Designing a minibinder against a Streptomyces ester cyclase

This site on a Streptomyces ester cyclase poses a problem of mixed chemistry. Its strands present aliphatic and aromatic side chains, while the neighboring loops and helices mix further hydrophobic groups with charges and backbone amides. A binder has to cover nonpolar surface while leaving polar groups with partners or access to water.

Target sequence: MSKDPKAVVNRLIDDVINAHRPDLAHEVLHPNLQLRRMGMQRSAQYLGSLHDSSRDGLNEQGAPPADPIEGFKAVYALLLSAFPDLRNNVVGPQVVADDLVITHVTFSGTHESEFLGVAPTHRKVEFDEVLYQKVTDGKVSEVWAVGDELGFLQQLGVLANPEN

Starting binder, 70 residues: GRRYTLEEILKSEDAEYLLNHALVYAGLDIEDEAVKKKLSSKEVMDKFINIYNEYESLYEKYKKKKRKKQ

Here is the predicted structure of the unmutated complex.
Amino acid sequence: MSKDPKAVVNRLIDDVINAHRPDLAHEVLHPNLQLRRMGMQRSAQYLGSLHDSSRDGLNEQGAPPADPIEGFKAVYALLLSAFPDLRNNVVGPQVVADDLVITHVTFSGTHESEFLGVAPTHRKVEFDEVLYQKVTDGKVSEVWAVGDELGFLQQLGVLANPEN
Amino acid sequence: GRRYTLEEILKSEDAEYLLNHALVYAGLDIEDEAVKKKLSSKEVMDKFINIYNEYESLYEKYKKKKRKKQ
Repeated sequence: MSKDPKAVVNRLIDDVINAHRPDLAHEVLHPNLQLRRMGMQRSAQYLGSLHDSSRDGLNEQGAPPADPIEGFKAVYALLLSAFPDLRNNVVGPQVVADDLVITHVTFSGTHESEFLGVAPTHRKVEFDEVLYQKVTDGKVSEVWAVGDELGFLQQLGVLANPEN
Repeated sequence: GRRYTLEEILKSEDAEYLLNHALVYAGLDIEDEAVKKKLSSKEVMDKFINIYNEYESLYEKYKKKKRKKQ
């Protein structure tokens, strides 16, 4: 059960992210979590600037940032504030290879408060992410995530949607 | 969305976001290949990391070009 990588990843999706329960993150995220995110660069910088100055390696007290799980919870709280109905929707079957789970999701949500300097548009957004996640000791320990920030920003009206 | 060529991406004022868009499709292609060819975890991660590093390198070149333009 707890050693099944797919089940662990799905507990993160279902019981933490989609249930809006970041307080449960420690049950599914490894304390040594390593997160690499590509494709959400502007969003990550924005959220980092609102949360603390961790991009410089130091918080406002001049100390290293909080542990990665507390970082996840803080960023998640900001996302949930902007998109109170957010979901990660699994698309198609997940691929399991040893301790690795590959998941294609869409992030969906309705833009209800300021995000990226953009006043609430009240538009529903939906964009693709692909997550490559390793499971260690029954918890997600490494994440490589790629998100379609182009589609996201176009839906928010931050970038034009060219005709082709 | 559609797929973009590297030439289209590198000419764009939005090259950063187009590279990220292209990387999503590359990740989906690797997922599809992993299913079709029953790739091991090592084979999958080697493919993904190689593409990720290639795109990260292109992004850094774009970032330098954009700074000089400013």

All structures and binding effects here are predicted by computation, and none comes from an experiment. Each candidate carries one mutation in the binder and is compared with the working design, the best found up to that point.

1. With V35K, the modelled interaction gets much stronger. V35, in the binder's second helix, only grazes target V95, whereas lysine packs against it. The long hydrocarbon stem of lysine can probably cover the valine while its charged tip stays in water, although so modest a change in contact may not explain the whole gain. V35K enters the working design.

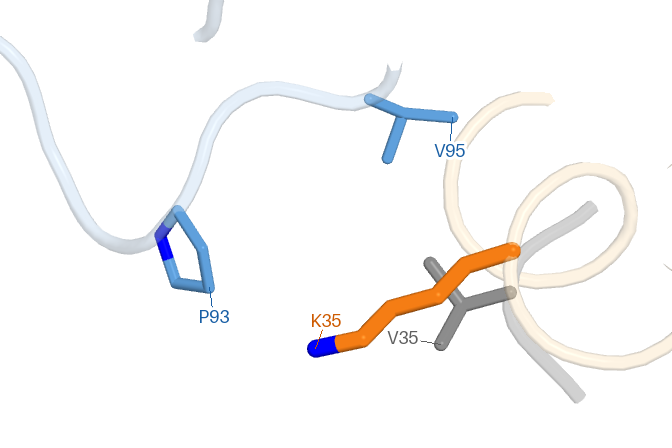
The V35K mutation is shown beside target P93 and V95, with the old side chain in gray, the new one in orange and target residues in blue. Each close-up shows one of several predicted models, with close polar atoms joined by dashes; the text follows the consensus of the predictions, so the two can differ.

2. The L28N candidate is expected to be a much weaker binder. L28, also in helix 2, rests on H104 and V130 in the target's strands. With asparagine there is no reliable model of the complex, so its contacts cannot be described. A shorter, polar side chain is plausibly a poor cover for this patch, and leucine stays.

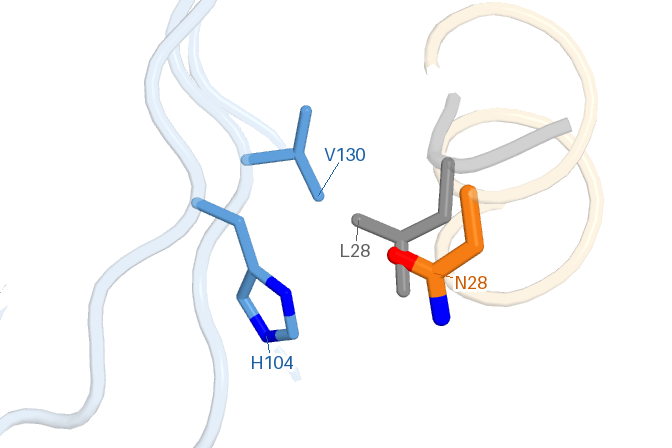
Binder mutation L28N is shown with target H104 and V130.

3. H21S leaves predicted affinity essentially unchanged. The helix 2 histidine hydrogen-bonds to target D148 and packs against both D148 and L150. Serine hardly reaches either, but binder Y4 now settles against L150 and may compensate. The histidine's hydrogen bond thus appears dispensable, though with nothing gained the working design keeps H21.

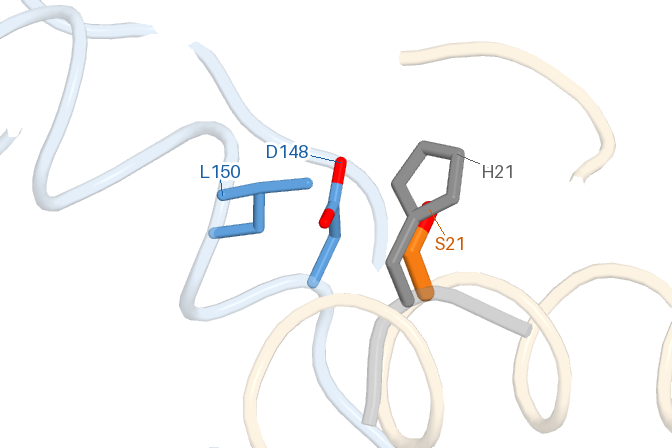
The H21S substitution appears next to target D148 and L150.

4. D14Q makes no appreciable difference to the modelled interaction. D14 lies in a binder loop and just brushes target L159. Glutamine extends toward target L150, A160 and P162 as well, but all of these contacts are glancing. Removing a charge and adding reach seem to accomplish little without firm packing, and the mutation is not kept.

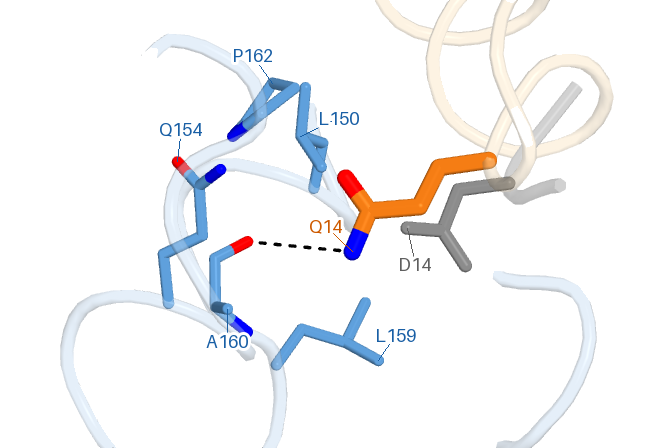
Mutation D14Q is drawn with target L150, Q154, L159, A160 and P162.

5. The H21M candidate is predicted to bind much more weakly. Methionine still lies against target D148, but it gives up the hydrogen bond and the packing on L150. Since serine also loses these and is tolerated, their loss alone cannot account for the result. A likelier explanation is that methionine presses a nonpolar group against the carboxylate, whereas serine leaves room for water. H21 is retained.

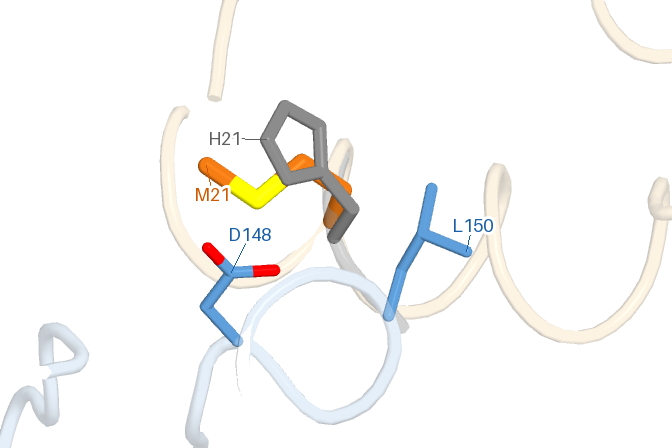
Target D148 and L150 are shown around the H21M mutation.

6. With Y17Q, predicted affinity stays about level. In helix 2, Y17 hydrogen-bonds to target R42 and packs against R42, E149, L150, L153 and L159. Glutamine keeps only the contacts with the leucines. Elsewhere, binder S41 gains a hydrogen bond to target D98, and binder Y52 leaves target W144. The aromatic ring appears replaceable when the leucines remain covered, but the working design is unchanged.

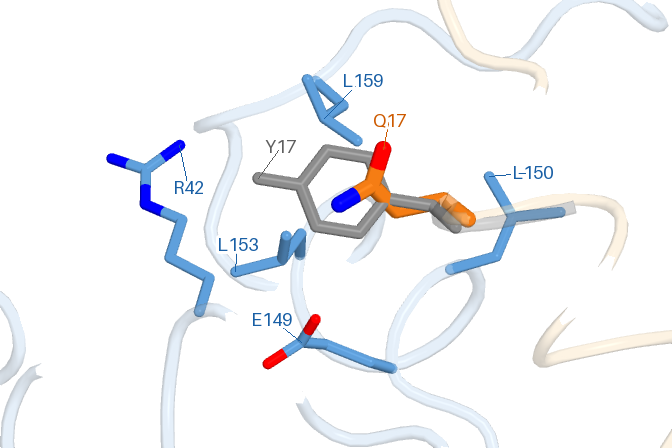
The Y17Q mutation is shown among target R42, E149, L150, L153 and L159.

7. L23R weakens the modelled interaction. From helix 2, leucine spans M38 and V146 on the target's strands, while arginine contacts only V146. Binder V44 picks up target I102, but binder Y52 loses target W144. The missing M38 contact and a charge near nonpolar surface could both contribute, and the candidate is set aside.

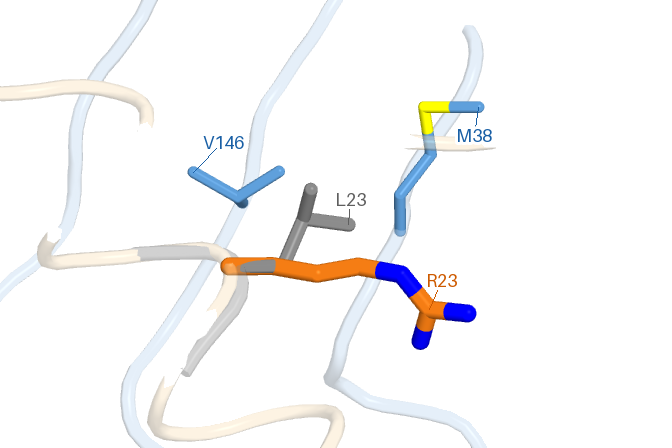
Binder mutation L23R is shown facing target M38 and V146.

8. The I49Y candidate is predicted to bind more tightly. I49, in helix 3, packs only against target W144. Tyrosine keeps that contact, adds a hydrogen bond to W144 and reaches target M38, suggesting that a large ring with a polar tip suits this spot. Binder N20 also gains a hydrogen bond to the target G147 backbone, binder S41 gains one to target D98, and binder V44 meets target I102, while binder Y52 loses its hold on W144. The working design becomes V35K+I49Y.

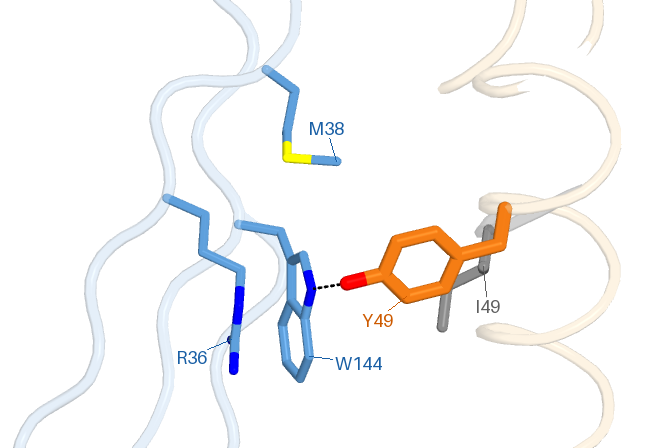
The I49Y substitution is drawn with target R36, M38 and W144.

9. Predicted affinity decreases with E31I. The helix 2 glutamate packs against target V95 and I102, and isoleucine touches these plus V130. Binder E56 forms a salt bridge with target R55, while binder I30 loses contact with target Y132. The contacts do not clearly explain the decline; perhaps the branched side chain fits less easily and disturbs its neighbor. E31 stays.

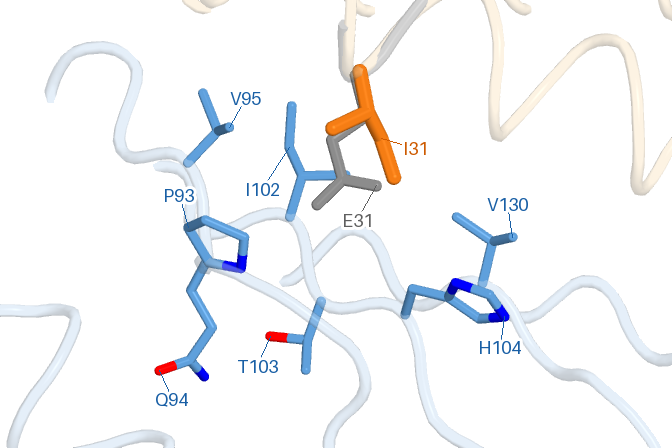
Mutation E31I is shown near target P93, Q94, V95, I102, T103, H104 and V130.

10. Y52V is expected to bind about as well as the working design. Tyrosine and valine at this helix 3 position both pack against target M38, although with valine binder M45 no longer packs on target Y132. A small hydrophobic group seems sufficient here, perhaps because binder Y49 also covers M38. The mutation offers no advantage and is not carried forward.

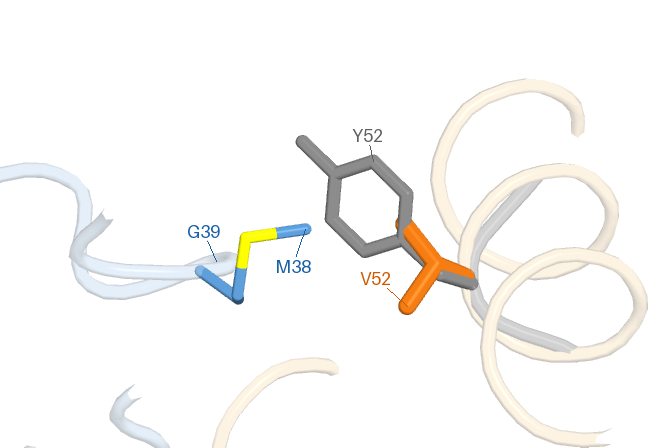
The Y52V mutation appears beside target M38 and G39.

11. N20M brings a large decrease in predicted affinity. N20, in helix 2, lies against target G39 and hydrogen-bonds to the backbone of target G147. Methionine preserves the packing, but its side chain cannot replace that bond. Exposed backbone probably calls for a compact polar partner here, and asparagine remains.

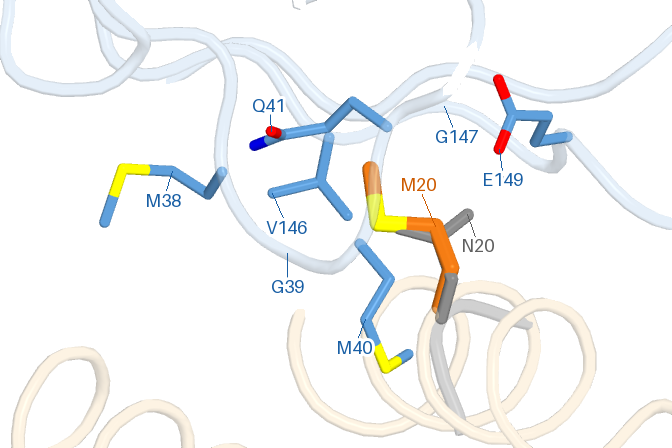
Binder mutation N20M is drawn with target M38, G39, M40, Q41, V146, G147 and E149.

12. The Y17D candidate is expected to be a weaker binder. Aspartate forms a salt bridge with target R42, but it also approaches the like charge of E149, and of the leucines that tyrosine covers it keeps only L150. Binder H21 loses packing on target D148 and binder M45 on target Y132, although binder E56 pairs with target R55. Given that neutral glutamine is tolerated, repulsion and the uncovering of target L153 and L159 probably outweigh the new salt bridges. Y17 is kept.

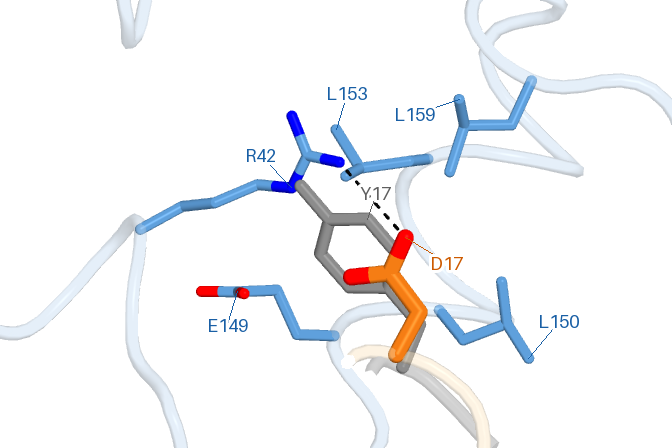
Target R42, E149, L150, L153 and L159 are shown around the Y17D mutation.

13. With I51A, predicted affinity increases. Neither isoleucine nor alanine at this helix 3 position makes a lasting contact with the target, so the effect appears indirect. Binder N20 trades its packing on target G39 for packing on E149 and a hydrogen bond to the L150 backbone, while binder Y55 gains a hydrogen bond to the G39 backbone. Alanine is small and favors helices, and it may let the binder's helices settle differently against the target. The working design is now V35K+I49Y+I51A.

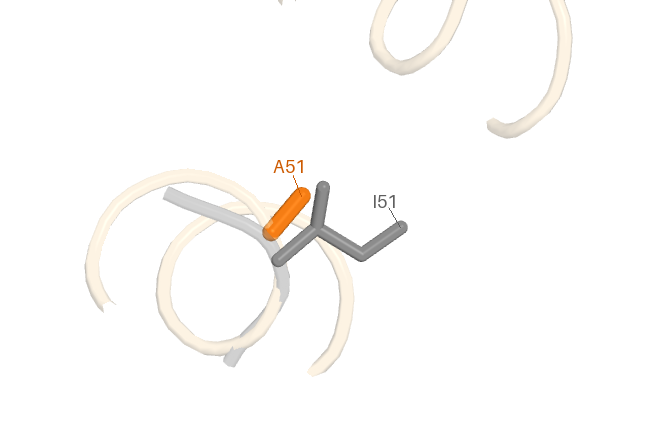
The I51A mutation is shown with no target residue near enough to be drawn.

14. The V24A candidate is predicted to bind more weakly. From helix 2, valine packs against target V146, G147 and D148, whereas alanine only skims these and V130. Losing two methyl groups probably leaves a gap, which a new contact between binder S41 and target A97 does not offset. Valine stays.

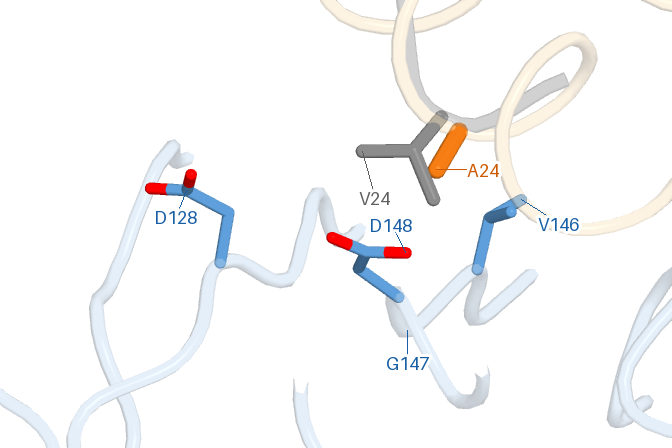
Mutation V24A is shown with target D128, V146, G147 and D148.

15. The modelled interaction gets weaker with L23M. Like arginine, methionine keeps target V146 and loses M38. Binder N20 also gives up its packing on target E149 and its bond to the L150 backbone, and binder M45 leaves target Y132. Because a neutral replacement also does worse, leucine's branched shape seems to matter beyond its lack of charge. L23 is retained.

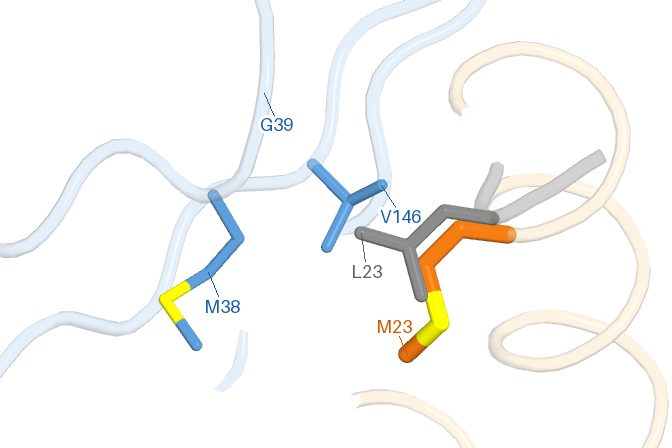
The L23M substitution is drawn beside target M38, G39 and V146.

16. Y55P is expected to make a much weaker binder. In helix 3, binder Y55 packs against target G39 and hydrogen-bonds to both the G39 backbone and Q41. Proline makes no sustained contact and, lacking a backbone NH, may distort the helix. Binder E16 and N20 come to rest on target Q41 and G39, respectively. However, the salt bridge from binder R2 to target E163 disappears, as does the packing of binder L18 on target L150 and of N20 on target E149. The candidate is dropped.

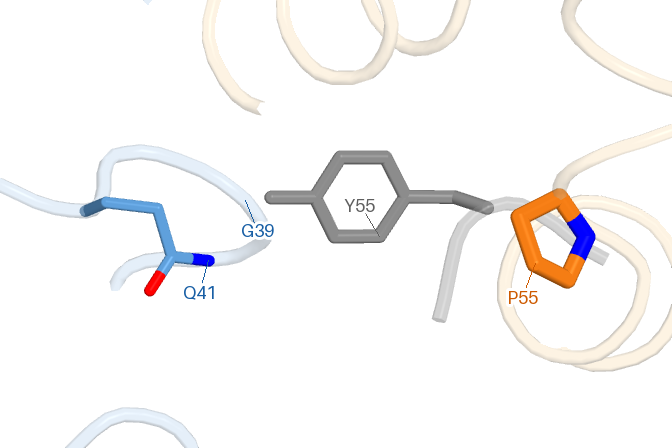
Binder mutation Y55P is shown next to target G39 and Q41.

17. I30L has little effect on predicted affinity. Both isomers pack against target Y132 from helix 2, and the other contacts hold steady. The aromatic ring apparently accepts either branching pattern, so the working design keeps isoleucine.

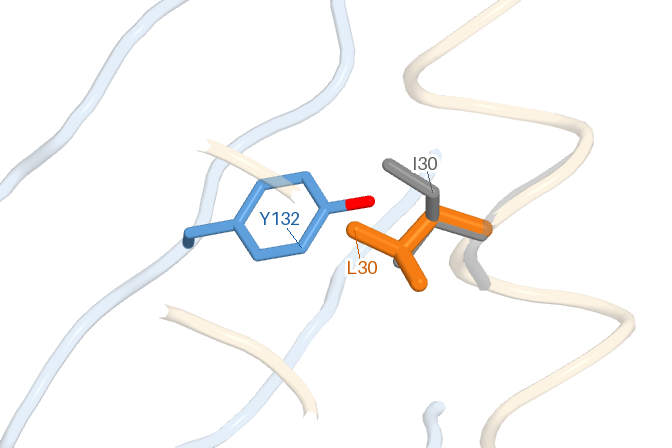
The I30L mutation appears against target Y132.

18. With Y55K, predicted affinity decreases. Lysine makes only fleeting contact with target G39 and replaces neither of tyrosine's hydrogen bonds. Binder N20 returns to G39, losing its packing on target E149 and its bonds to the G147 and E149 backbone. Lysine suits a helix, so tyrosine's own contacts appear to matter, with proline's larger penalty plausibly reflecting added backbone strain. Y55 stays.

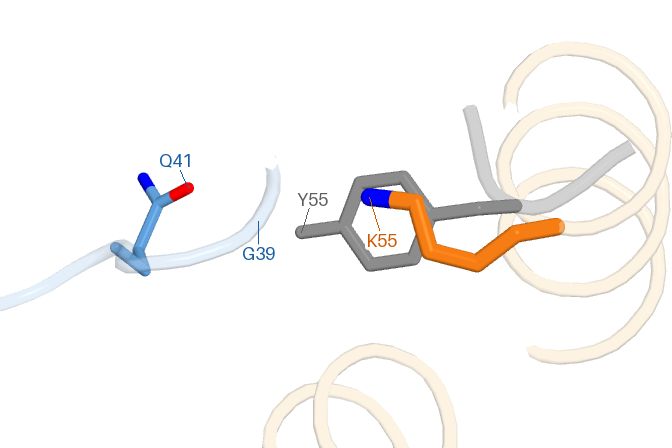
Mutation Y55K is drawn with target G39 and Q41.

The best design overall is V35K+I49Y+I51A. It is predicted to bind much more tightly than the starting design, and its interface is modelled with confidence.

Final binder sequence: GRRYTLEEILKSEDAEYLLNHALVYAGLDIEDEAKKKKLSSKEVMDKFYNAYNEYESLYEKYKKKKRKKQ

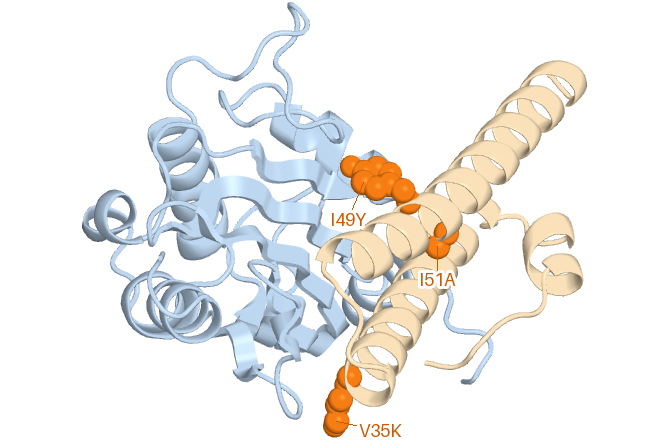
The whole final complex shows the target in pale blue and the binder in pale orange, with orange spheres marking side chains that differ from the start.

For this target, the predictions favor well-fitted hydrophobic groups on helix 2: binder L23 across target M38 and V146, V24 against target V146 through D148, and L28 on target H104 and V130. Binder position 30 accepts isoleucine or leucine against target Y132. Near target V95, long side chains with charged tips are preferred, namely E31 and K35. On helix 3, binder V44, M45 and F48 cover the patch around target Y132 and W144, although their alternatives are untested. Tyrosine is favored at binder position 49, where it joins target M38 and W144, and at 55, where it bonds to target G39 and Q41. Binder position 20 favors a compact amide that can pair with the target's backbone, and position 51, off the interface, favors alanine over isoleucine.

Binder positions 14, 17, 21 and 52 allow some latitude, accepting glutamine, glutamine, serine and valine, respectively. The predictions argue against methionine at 20 or 21, a negative charge at 17 near target E149, long unbranched chains at 23, a smaller residue at 24, a short polar one at 28, isoleucine at 31, and proline or lysine at 55.